Mutating a nanobody against a bacterial TIGR02647 family protein

The target was a bacterial protein of the TIGR02647 family: MAFNADLVAELEILLLFNLDNGQEGLKIHHDAASSAVAAAGRLHDKGLITLPDGGYLTRLGHEAAEHAQSLKTILTTGKAL

The starting binder was this nanobody, numbered sequentially along its chain: QVQLVESGGGLVQAEGSLRLSCLVSGDFSNYIQMGWYRQAPGKQREFVARISFLGLTDYADSVRGRFTISKDNSKKTLYLQMGSLQPEDTAVYYCRLNSGGTYWGQGTQVTVSS

In silico complex, binder last:
């Protein structure tokens, strides 16, 4: 399946970032759902976020988050950003 | 277009509780994330809490453990349950919605007296 549960968990985290203010960052607390904690680790291993539990988007992470938010909008509304 | 209306603010004594609501109205059925921000006099607007469409939450360190963000998608309403309130929580609280564009409410005043 092209979007397995692990990729969906990673997309969910990317969707949480505030793209209007890159200085807000994000932190997945250690007592969050285990799937979210693990997904943050995978995003960090891929170089998409600056810390294993969140931090800030890297340049590649920002591209991924923009695509994720745009794709979510298109699929749910039939309209582009 | 989307409109956000906050309610539930007011005056409360320290250690008290309040529940804020944000009603989303207009031509909206889905969103990427929603959140609460606040602005105290003389300060910049700051992040308080956010929630994704599927329920993943994130909180500012200053409110974690005291505040709880939640939502009811069927009522198109976002909530912020605020407990153990302190005078430094005094601010105008704003609802924010990202649905492919960013929308803000007009804010609701929360005042915590000692």
């Amino acid at each position: 399946m092209a979007f397995n549960a692990d990729l969906v968990a990673e997309l969910e985290i990317l969707l949480l970032f505030n793209l209007d203010n890159g200085q807000e960052g994000l932190k997945i607390h250690h007592d969050a759902a285990s799937s979210a904690v693990a997904a943050a680790g995978r995003l960090h291993d891929k170089g998409l976020i600056t810390l294993p539990d969140g931090g800030y988007l890297t340049r590649l992470g920002h591209e991924a988050a923009e695509h994720a938010q745009s794709l979510k909008t298109i699929l749910t509304t039939g309209k582009a950003l | 277009q989307v409109q956000l209306v906050e309610s539930g603010g007011g005056l409360v004594q320290a250690e008290g509780s309040l529940r804020l609501s944000c009603l989303v109205s207009g031509d909206f059925s889905n969103y990427i994330q929603m959140g609460w921000y606040r602005q105290a006099p003389g300060k910049q607007r700051e992040f308080v809490a956010r929630i994704s469409f599927l329920g993943l939450t994130d909180y500012a360190d200053s409110v974690r453990g005291r505040f709880t963000i939640s939502k009811d998608n069927s009522k198109k309403t976002l909530y912020l349950q605020m407990g153990s309130l302190q005078p430094e929580d005094t601010a105008v609280y704003y609802c924010r919605l990202n649905s492919g564009g960013t929308y803000w409410g007009q804010g609701t005043q929360v005042t915590v007296s000692s």

All structures and outcomes here were computed predictions, and none was checked by experiment.

The first mutant, S52D in CDR2, ranked far lower than the starting design, which served as the template. The binder's Ser52 had hydrogen-bonded to the target's Glu12 and rested against its Leu16. With aspartate, no reliable binding pose emerged, probably because a hydroxyl suited to the glutamate had become a negative charge that repelled it.

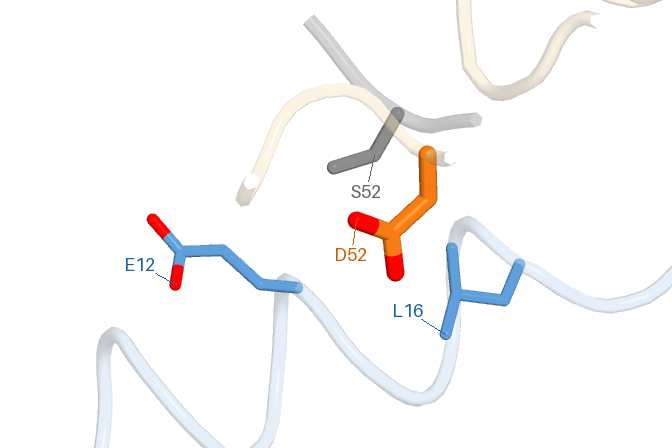
S52D is shown near target Glu12 and Leu16, with the old side chain in gray, the new one in orange and target residues in blue. These views use one predicted model apiece and draw its polar contacts as dashes; the text goes by what most predictions agree on, which may be fewer bonds.

S99I in CDR3 left predicted binding about the same. Neither serine nor the larger, nonpolar isoleucine made lasting contact with the target, which likely explained the indifference. A salt bridge appeared elsewhere, between binder Arg50 and target Glu24, but the mutation was not kept.

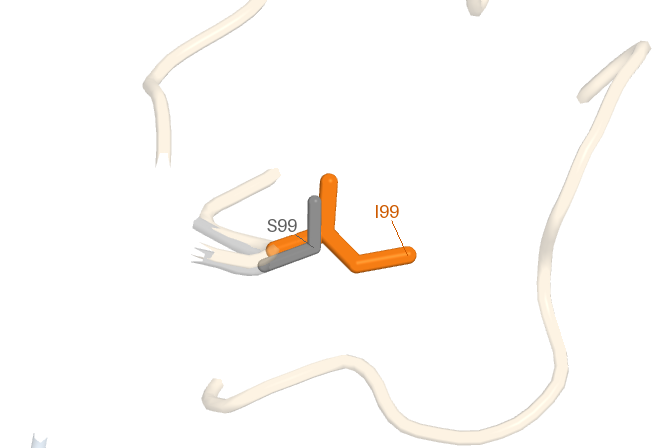
S99I is shown with no target residue near enough to draw.

R50N in CDR2 was predicted to impair binding severely. The binder's Arg50 had lain against target Leu16 and hydrogen-bonded to the target backbone at Leu16 and Gly25. The mutant could not be placed with confidence. Asparagine, short and neutral, presumably lacked both the reach for those bonds and the charge to complement nearby target Glu24.

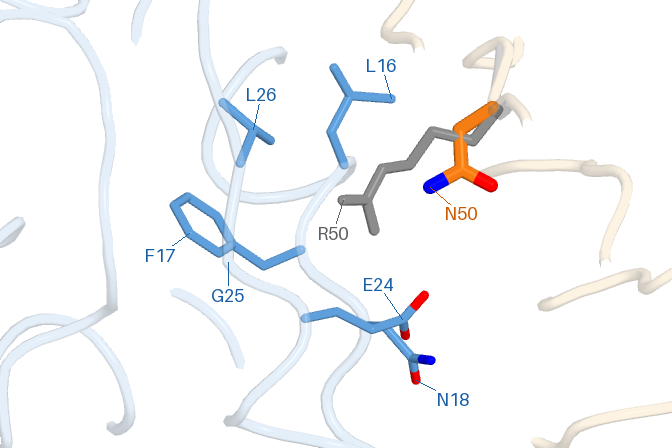
R50N is laid onto the template's pose beside target Leu16, Phe17, Asn18, Glu24, Gly25 and Leu26.

The double mutant F53E/G100R outperformed the template in silico. In CDR2, Phe53 had only grazed target Glu12 and Lys72, whereas glutamate formed a salt bridge with that lysine. In CDR3, Gly100 had scarcely met target Thr73 and Leu81, whereas arginine lay against Thr73, Thr77 and Lys79 of the target, despite the lysine's like charge. Binder Tyr31 also gained a backbone hydrogen bond to target Lys72, and binder Arg50 a salt bridge to target Glu24. Either mutation could have supplied the benefit, and both were carried into the new template.

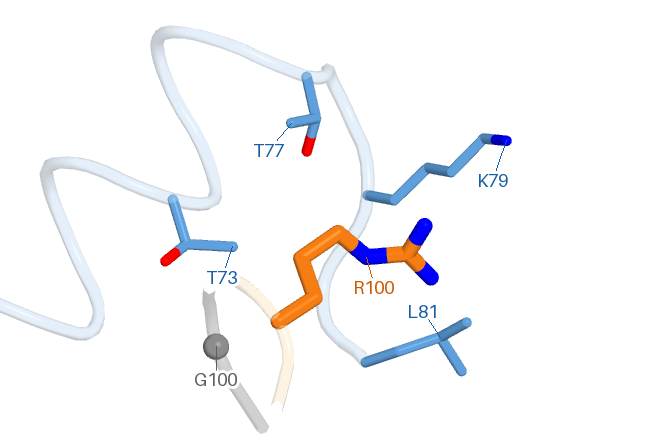
G100R is shown with target Thr73, Thr77, Lys79 and Leu81.

Y31K in CDR1 ranked higher and joined the template. Tyrosine's backbone hydrogen bond to target Lys72 gave way to a marginal contact. Meanwhile, binder Asn30 gained packing and a hydrogen bond with target Thr73, and binder Leu54 a backbone hydrogen bond to target Glu12. The binder's Glu53 lost its salt bridge, and its Asp58 stopped packing against target Leu26. Since the new lysine hardly engaged the target, the benefit may have come from these indirect shifts.

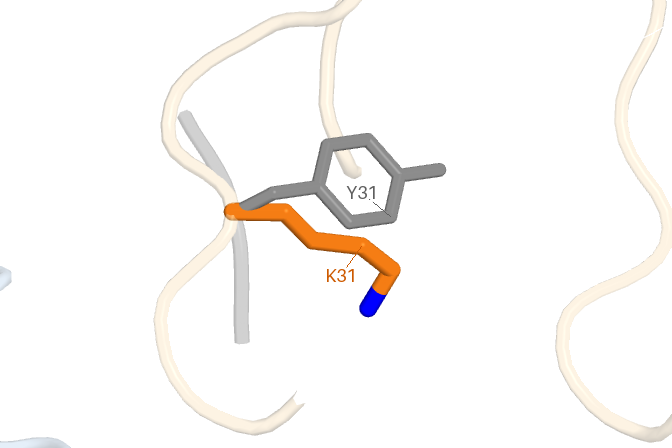
Y31K is shown without target residues, as none lay close enough.

With D58N in CDR2, the ranking hardly moved. Aspartate had skimmed target Gly25, Leu26 and Lys27, while the neutral amide settled against Leu26 and hydrogen-bonded to the Lys27 backbone. However, binder Leu54 lost its backbone bond to target Glu12, and binder Leu56 exchanged contact with target Ile28 for Glu12. Gains and losses seemed to cancel, and the template stood.

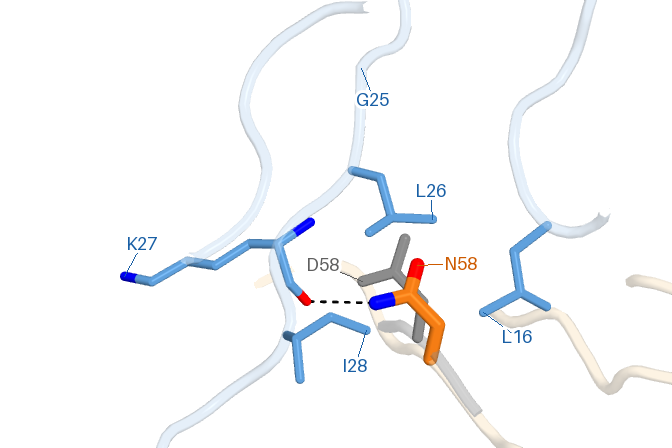
D58N is shown with target Leu16, Gly25, Leu26, Lys27 and Ile28.

S29T in CDR1 ranked about level with the template and was set aside. Serine had been at the fringe of target Thr76 and Thr77, and threonine only brushed those residues and target Lys72. An extra methyl group apparently mattered little at this rim position.

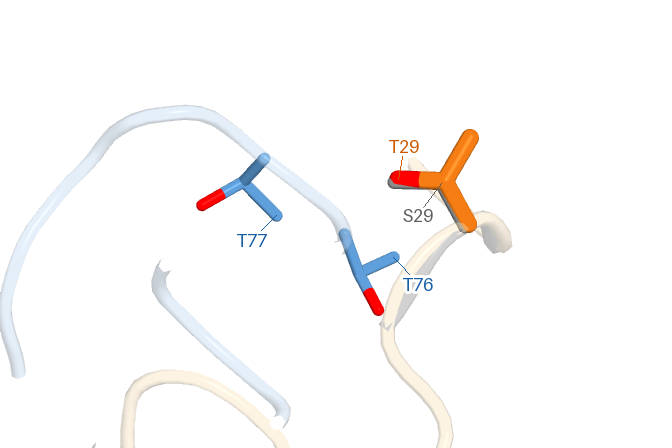
S29T is shown beside target Thr76 and Thr77.

Q33F/N98H was predicted to bind far worse. In CDR1, Gln33 had hydrogen-bonded to the target backbone at Leu15, Leu16 and Phe17. Phenylalanine preserved the packing against Leu16, but its ring could form none of those bonds. In CDR3, His98 turned asparagine's faint contact with target Gln69 into a hydrogen bond, and binder Lys31 gained a backbone bond to target Lys72. Leaving the target backbone without its partner was the likeliest cost, although the mutations were not tested separately.

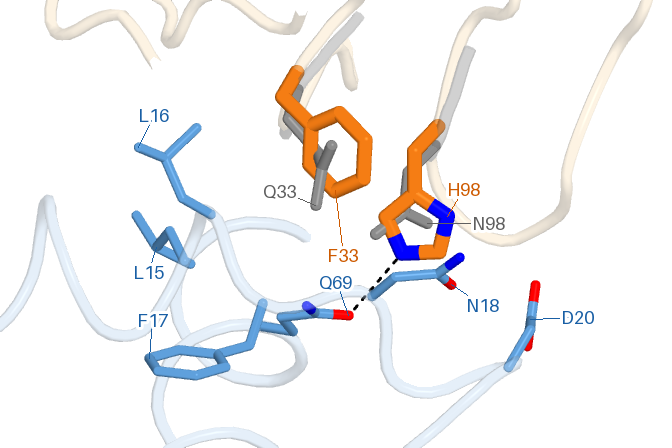
Q33F/N98H is shown with target Leu15, Leu16, Phe17, Asn18, Asp20 and Gln69.

Q33N/T102K underperformed in silico. Asparagine, a methylene shorter than glutamine, retained only the backbone bond to target Leu15. In CDR3, Thr102 had hydrogen-bonded to target Asp20, which lysine barely reached despite its opposite charge. Elsewhere in the binder, Lys31 gained a backbone bond, Leu54 lost one, and Leu56 and Asp58 added packing. Both mutations removed hydrogen bonds, so either might have been responsible.

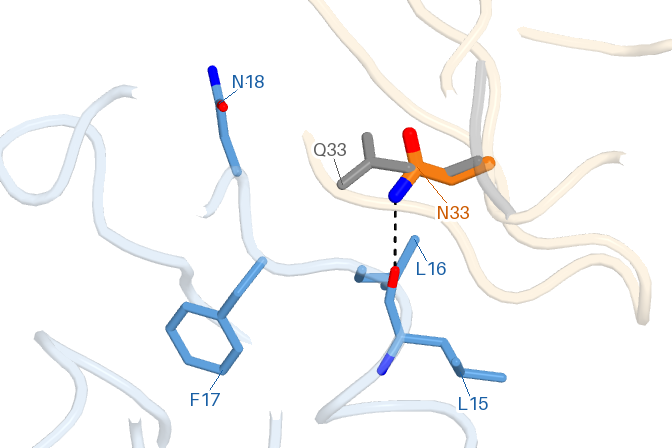
Q33N is shown with target Leu15, Leu16, Phe17 and Asn18.

The mutant I32Q/L54H ranked lower than the template. In CDR1, Ile32 had packed against target Leu15 and Gln69. Glutamine left Leu15, lay against target Gln69 and Lys72, and hydrogen-bonded to target Thr73 and the Gln69 backbone. In CDR2, His54 still rested on target Glu12 but lacked leucine's backbone bond to it. The binder's Asn30, Ser52 and Glu53 gained contacts, while its Leu56 lost target Ile13. The new polar bonds perhaps failed to repay the lost hydrophobic packing, though neither mutation could be singled out.

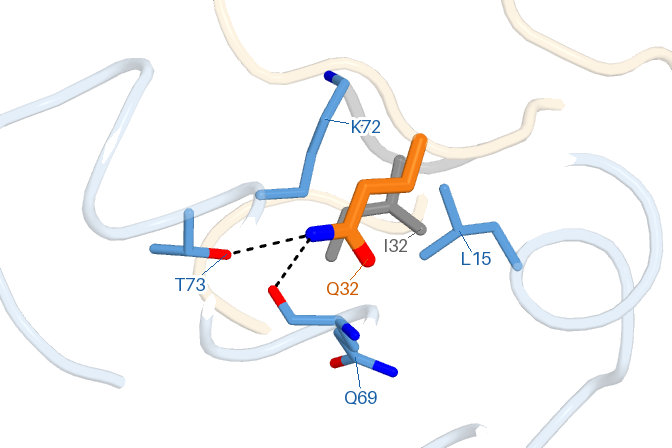
I32Q is shown with target Leu15, Gln69, Lys72 and Thr73.

S29K/R96T was predicted to impair binding greatly. Binder position 29 remained peripheral as lysine. In CDR3, Arg96 had formed a hydrogen bond with target Asn18 and a salt bridge with target Asp20, and threonine held no stable contact at all. The binder's Gln33 also lost its bond to target Leu15, its Phe47 parted from target Glu24, and its Leu54 lost a backbone bond, against gains at binder Lys31 and Asp58. Removing the arginine was the more plausible cause, but this pair did not isolate it.

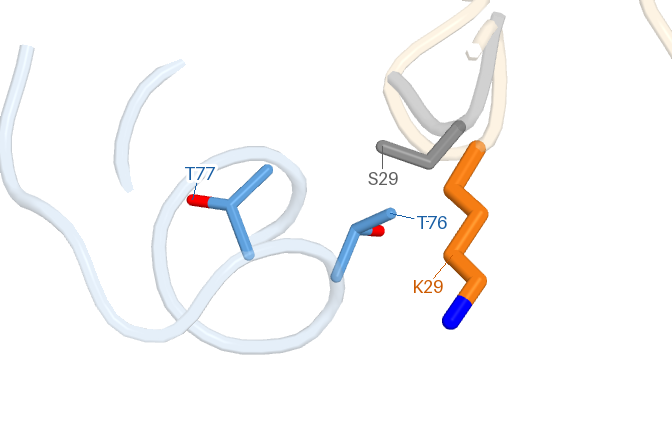
S29K is shown near target Thr76 and Thr77.

L56Q in CDR2 ranked far lower. Leucine had sat against a hydrophobic patch formed by the target's Ile13, Leu16 and Ile28, and the mutant had no dependable pose. Burying an amide there would probably have cost its hydrogen bonds to water while offering little in return.

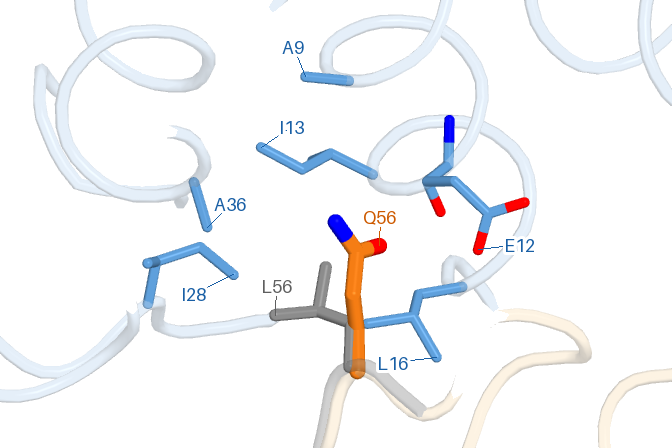
L56Q is laid onto the template's pose beside target Ala9, Glu12, Ile13, Leu16, Ile28 and Ala36.

I51Y in CDR2 underperformed by a wide margin in silico. Isoleucine had only grazed target Leu16, and tyrosine made no persistent contact, so the contacts did not explain the drop. This position usually faces a nanobody's core, where a bulky ring might have disturbed the loop.

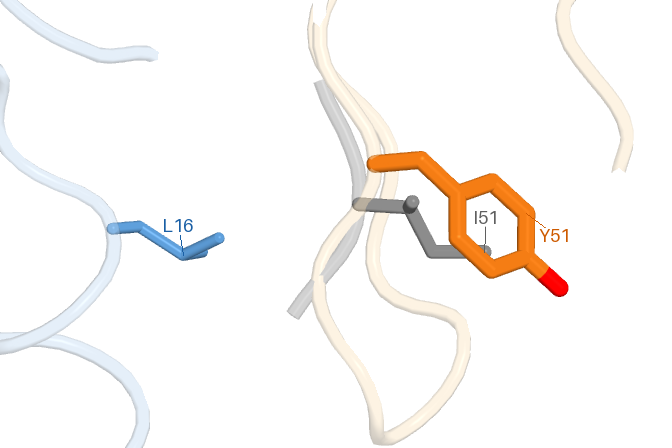
I51Y is shown with target Leu16.

For I32V/R96K, predicted binding was far worse. Valine maintained isoleucine's packing against target Leu15 and Gln69. Lysine kept arginine's hydrogen bond to target Asn18 but not the salt bridge to target Asp20. Binder Asn30 also lost its hold on target Thr73, while binder Lys31 gained a backbone bond. Both mutants lacking Arg96 had thus lost that bridge and fallen sharply, suggesting a need for arginine's long, forked side chain, although each carried a second mutation.

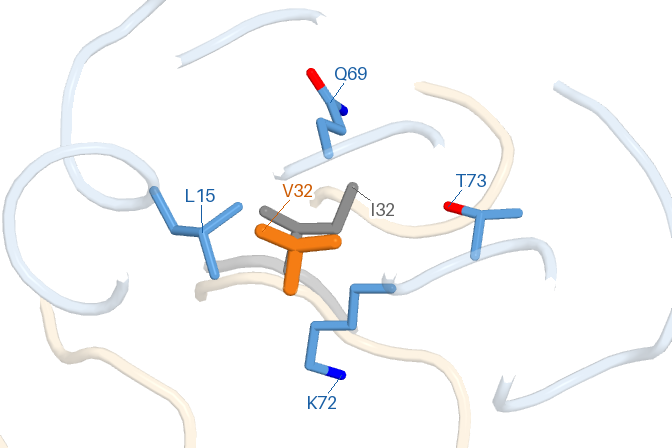
I32V is shown with target Leu15, Gln69, Lys72 and Thr73.

R50W ranked far below the template. Arginine had combined bonds to the backbone of target Leu16 and Gly25 with a salt bridge to target Glu24, and tryptophan yielded no convincing pose. Its rigid, uncharged ring probably fitted this polar site poorly.

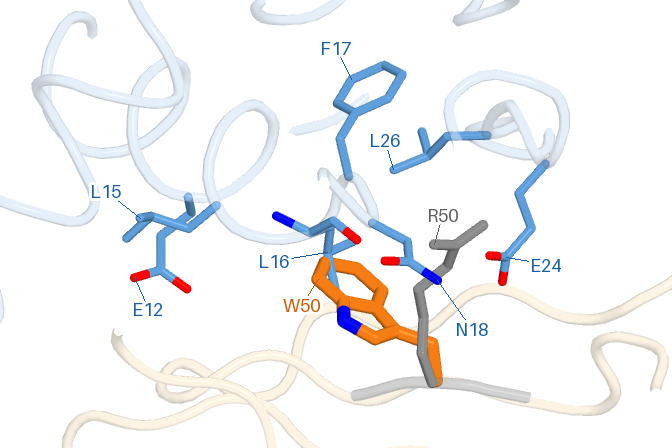
R50W is laid onto the template's pose beside target Glu12, Leu15, Leu16, Phe17, Asn18, Glu24 and Leu26.

E53M was predicted to bind much worse. In the template, the binder's Glu53 only brushed target Glu12 and Lys72, yet methionine left the pose uncertain. The contacts offered no explanation, and neither did hydrophobicity alone, since the starting design had accommodated phenylalanine here.

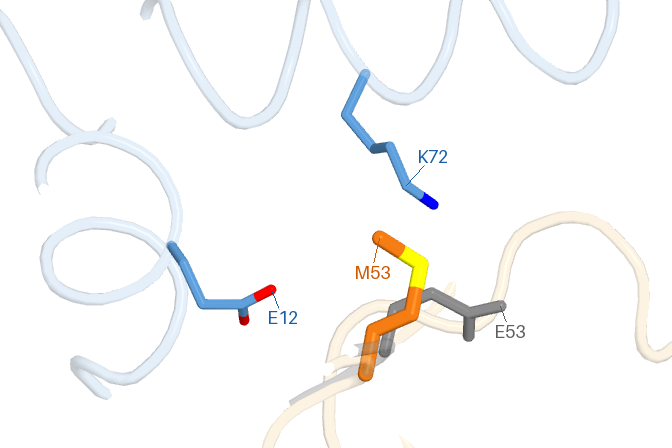
E53M is shown with target Glu12 and Lys72.

R50K ranked far higher and became the template. Lysine preserved arginine's backbone bonds to target Leu16 and Gly25, its packing against Leu16 and its salt bridge to target Glu24. The gains lay nearby, as binder Ser52 and Leu56 closed against target Glu12, and binder Asp58 against target Leu26. Taken with the asparagine and tryptophan mutants, this suggested that the site needed a long, positive side chain, and that lysine's smaller tip let CDR2 settle more snugly.

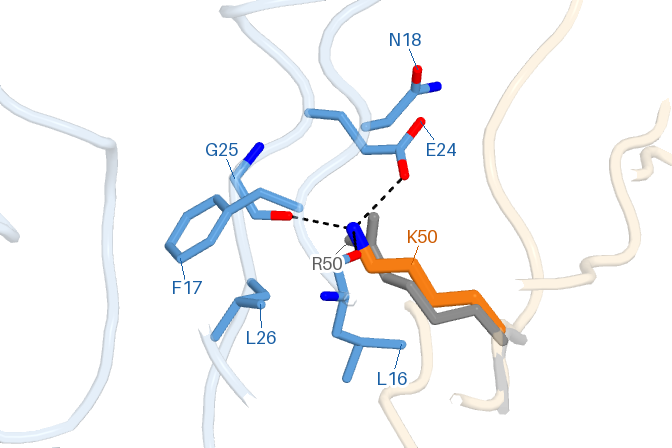
R50K is shown with target Leu16, Phe17, Asn18, Glu24, Gly25 and Leu26.

The best design overall, Y31K/R50K/F53E/G100R, had a confidently modelled interface and ranked far higher than the start: QVQLVESGGGLVQAEGSLRLSCLVSGDFSNKIQMGWYRQAPGKQREFVAKISELGLTDYADSVRGRFTISKDNSKKTLYLQMGSLQPEDTAVYYCRLNSRGTYWGQGTQVTVSS

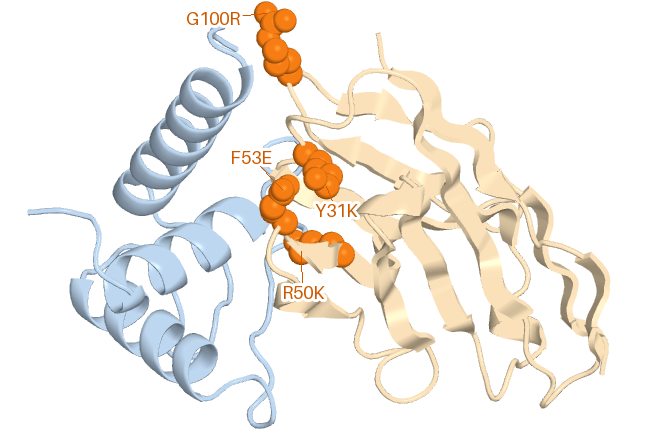
The whole final complex is shown with the target in pale blue, the binder in pale orange and the side chains that differ from the start as orange spheres.

The predictions favored a binder that satisfied the target's exposed backbone and acidic side chains with groups of suitable length. At binder position 50 this meant lysine, ahead of arginine, for the target's Leu16 and Gly25 backbone and its Glu24. On the evidence of double mutants, it also meant glutamine at 33 for the target backbone from Leu15 to Phe17, and arginine at 96 for target Asn18 and Asp20. In CDR2, the models preferred a small hydroxyl at 52 beside target Glu12, leucine at 56 on the hydrophobic patch, and isoleucine over tyrosine at 51.

Around this core, the predictions favored binder Lys31 and the pairing of Glu53 with Arg100, while the single mutations at binder positions 29, 58 and 99 made little difference. They argued against an acid facing target Glu12, a polar group on the hydrophobic patch, methionine at binder position 53, and short or aromatic replacements for the side chains that reached the target's backbone.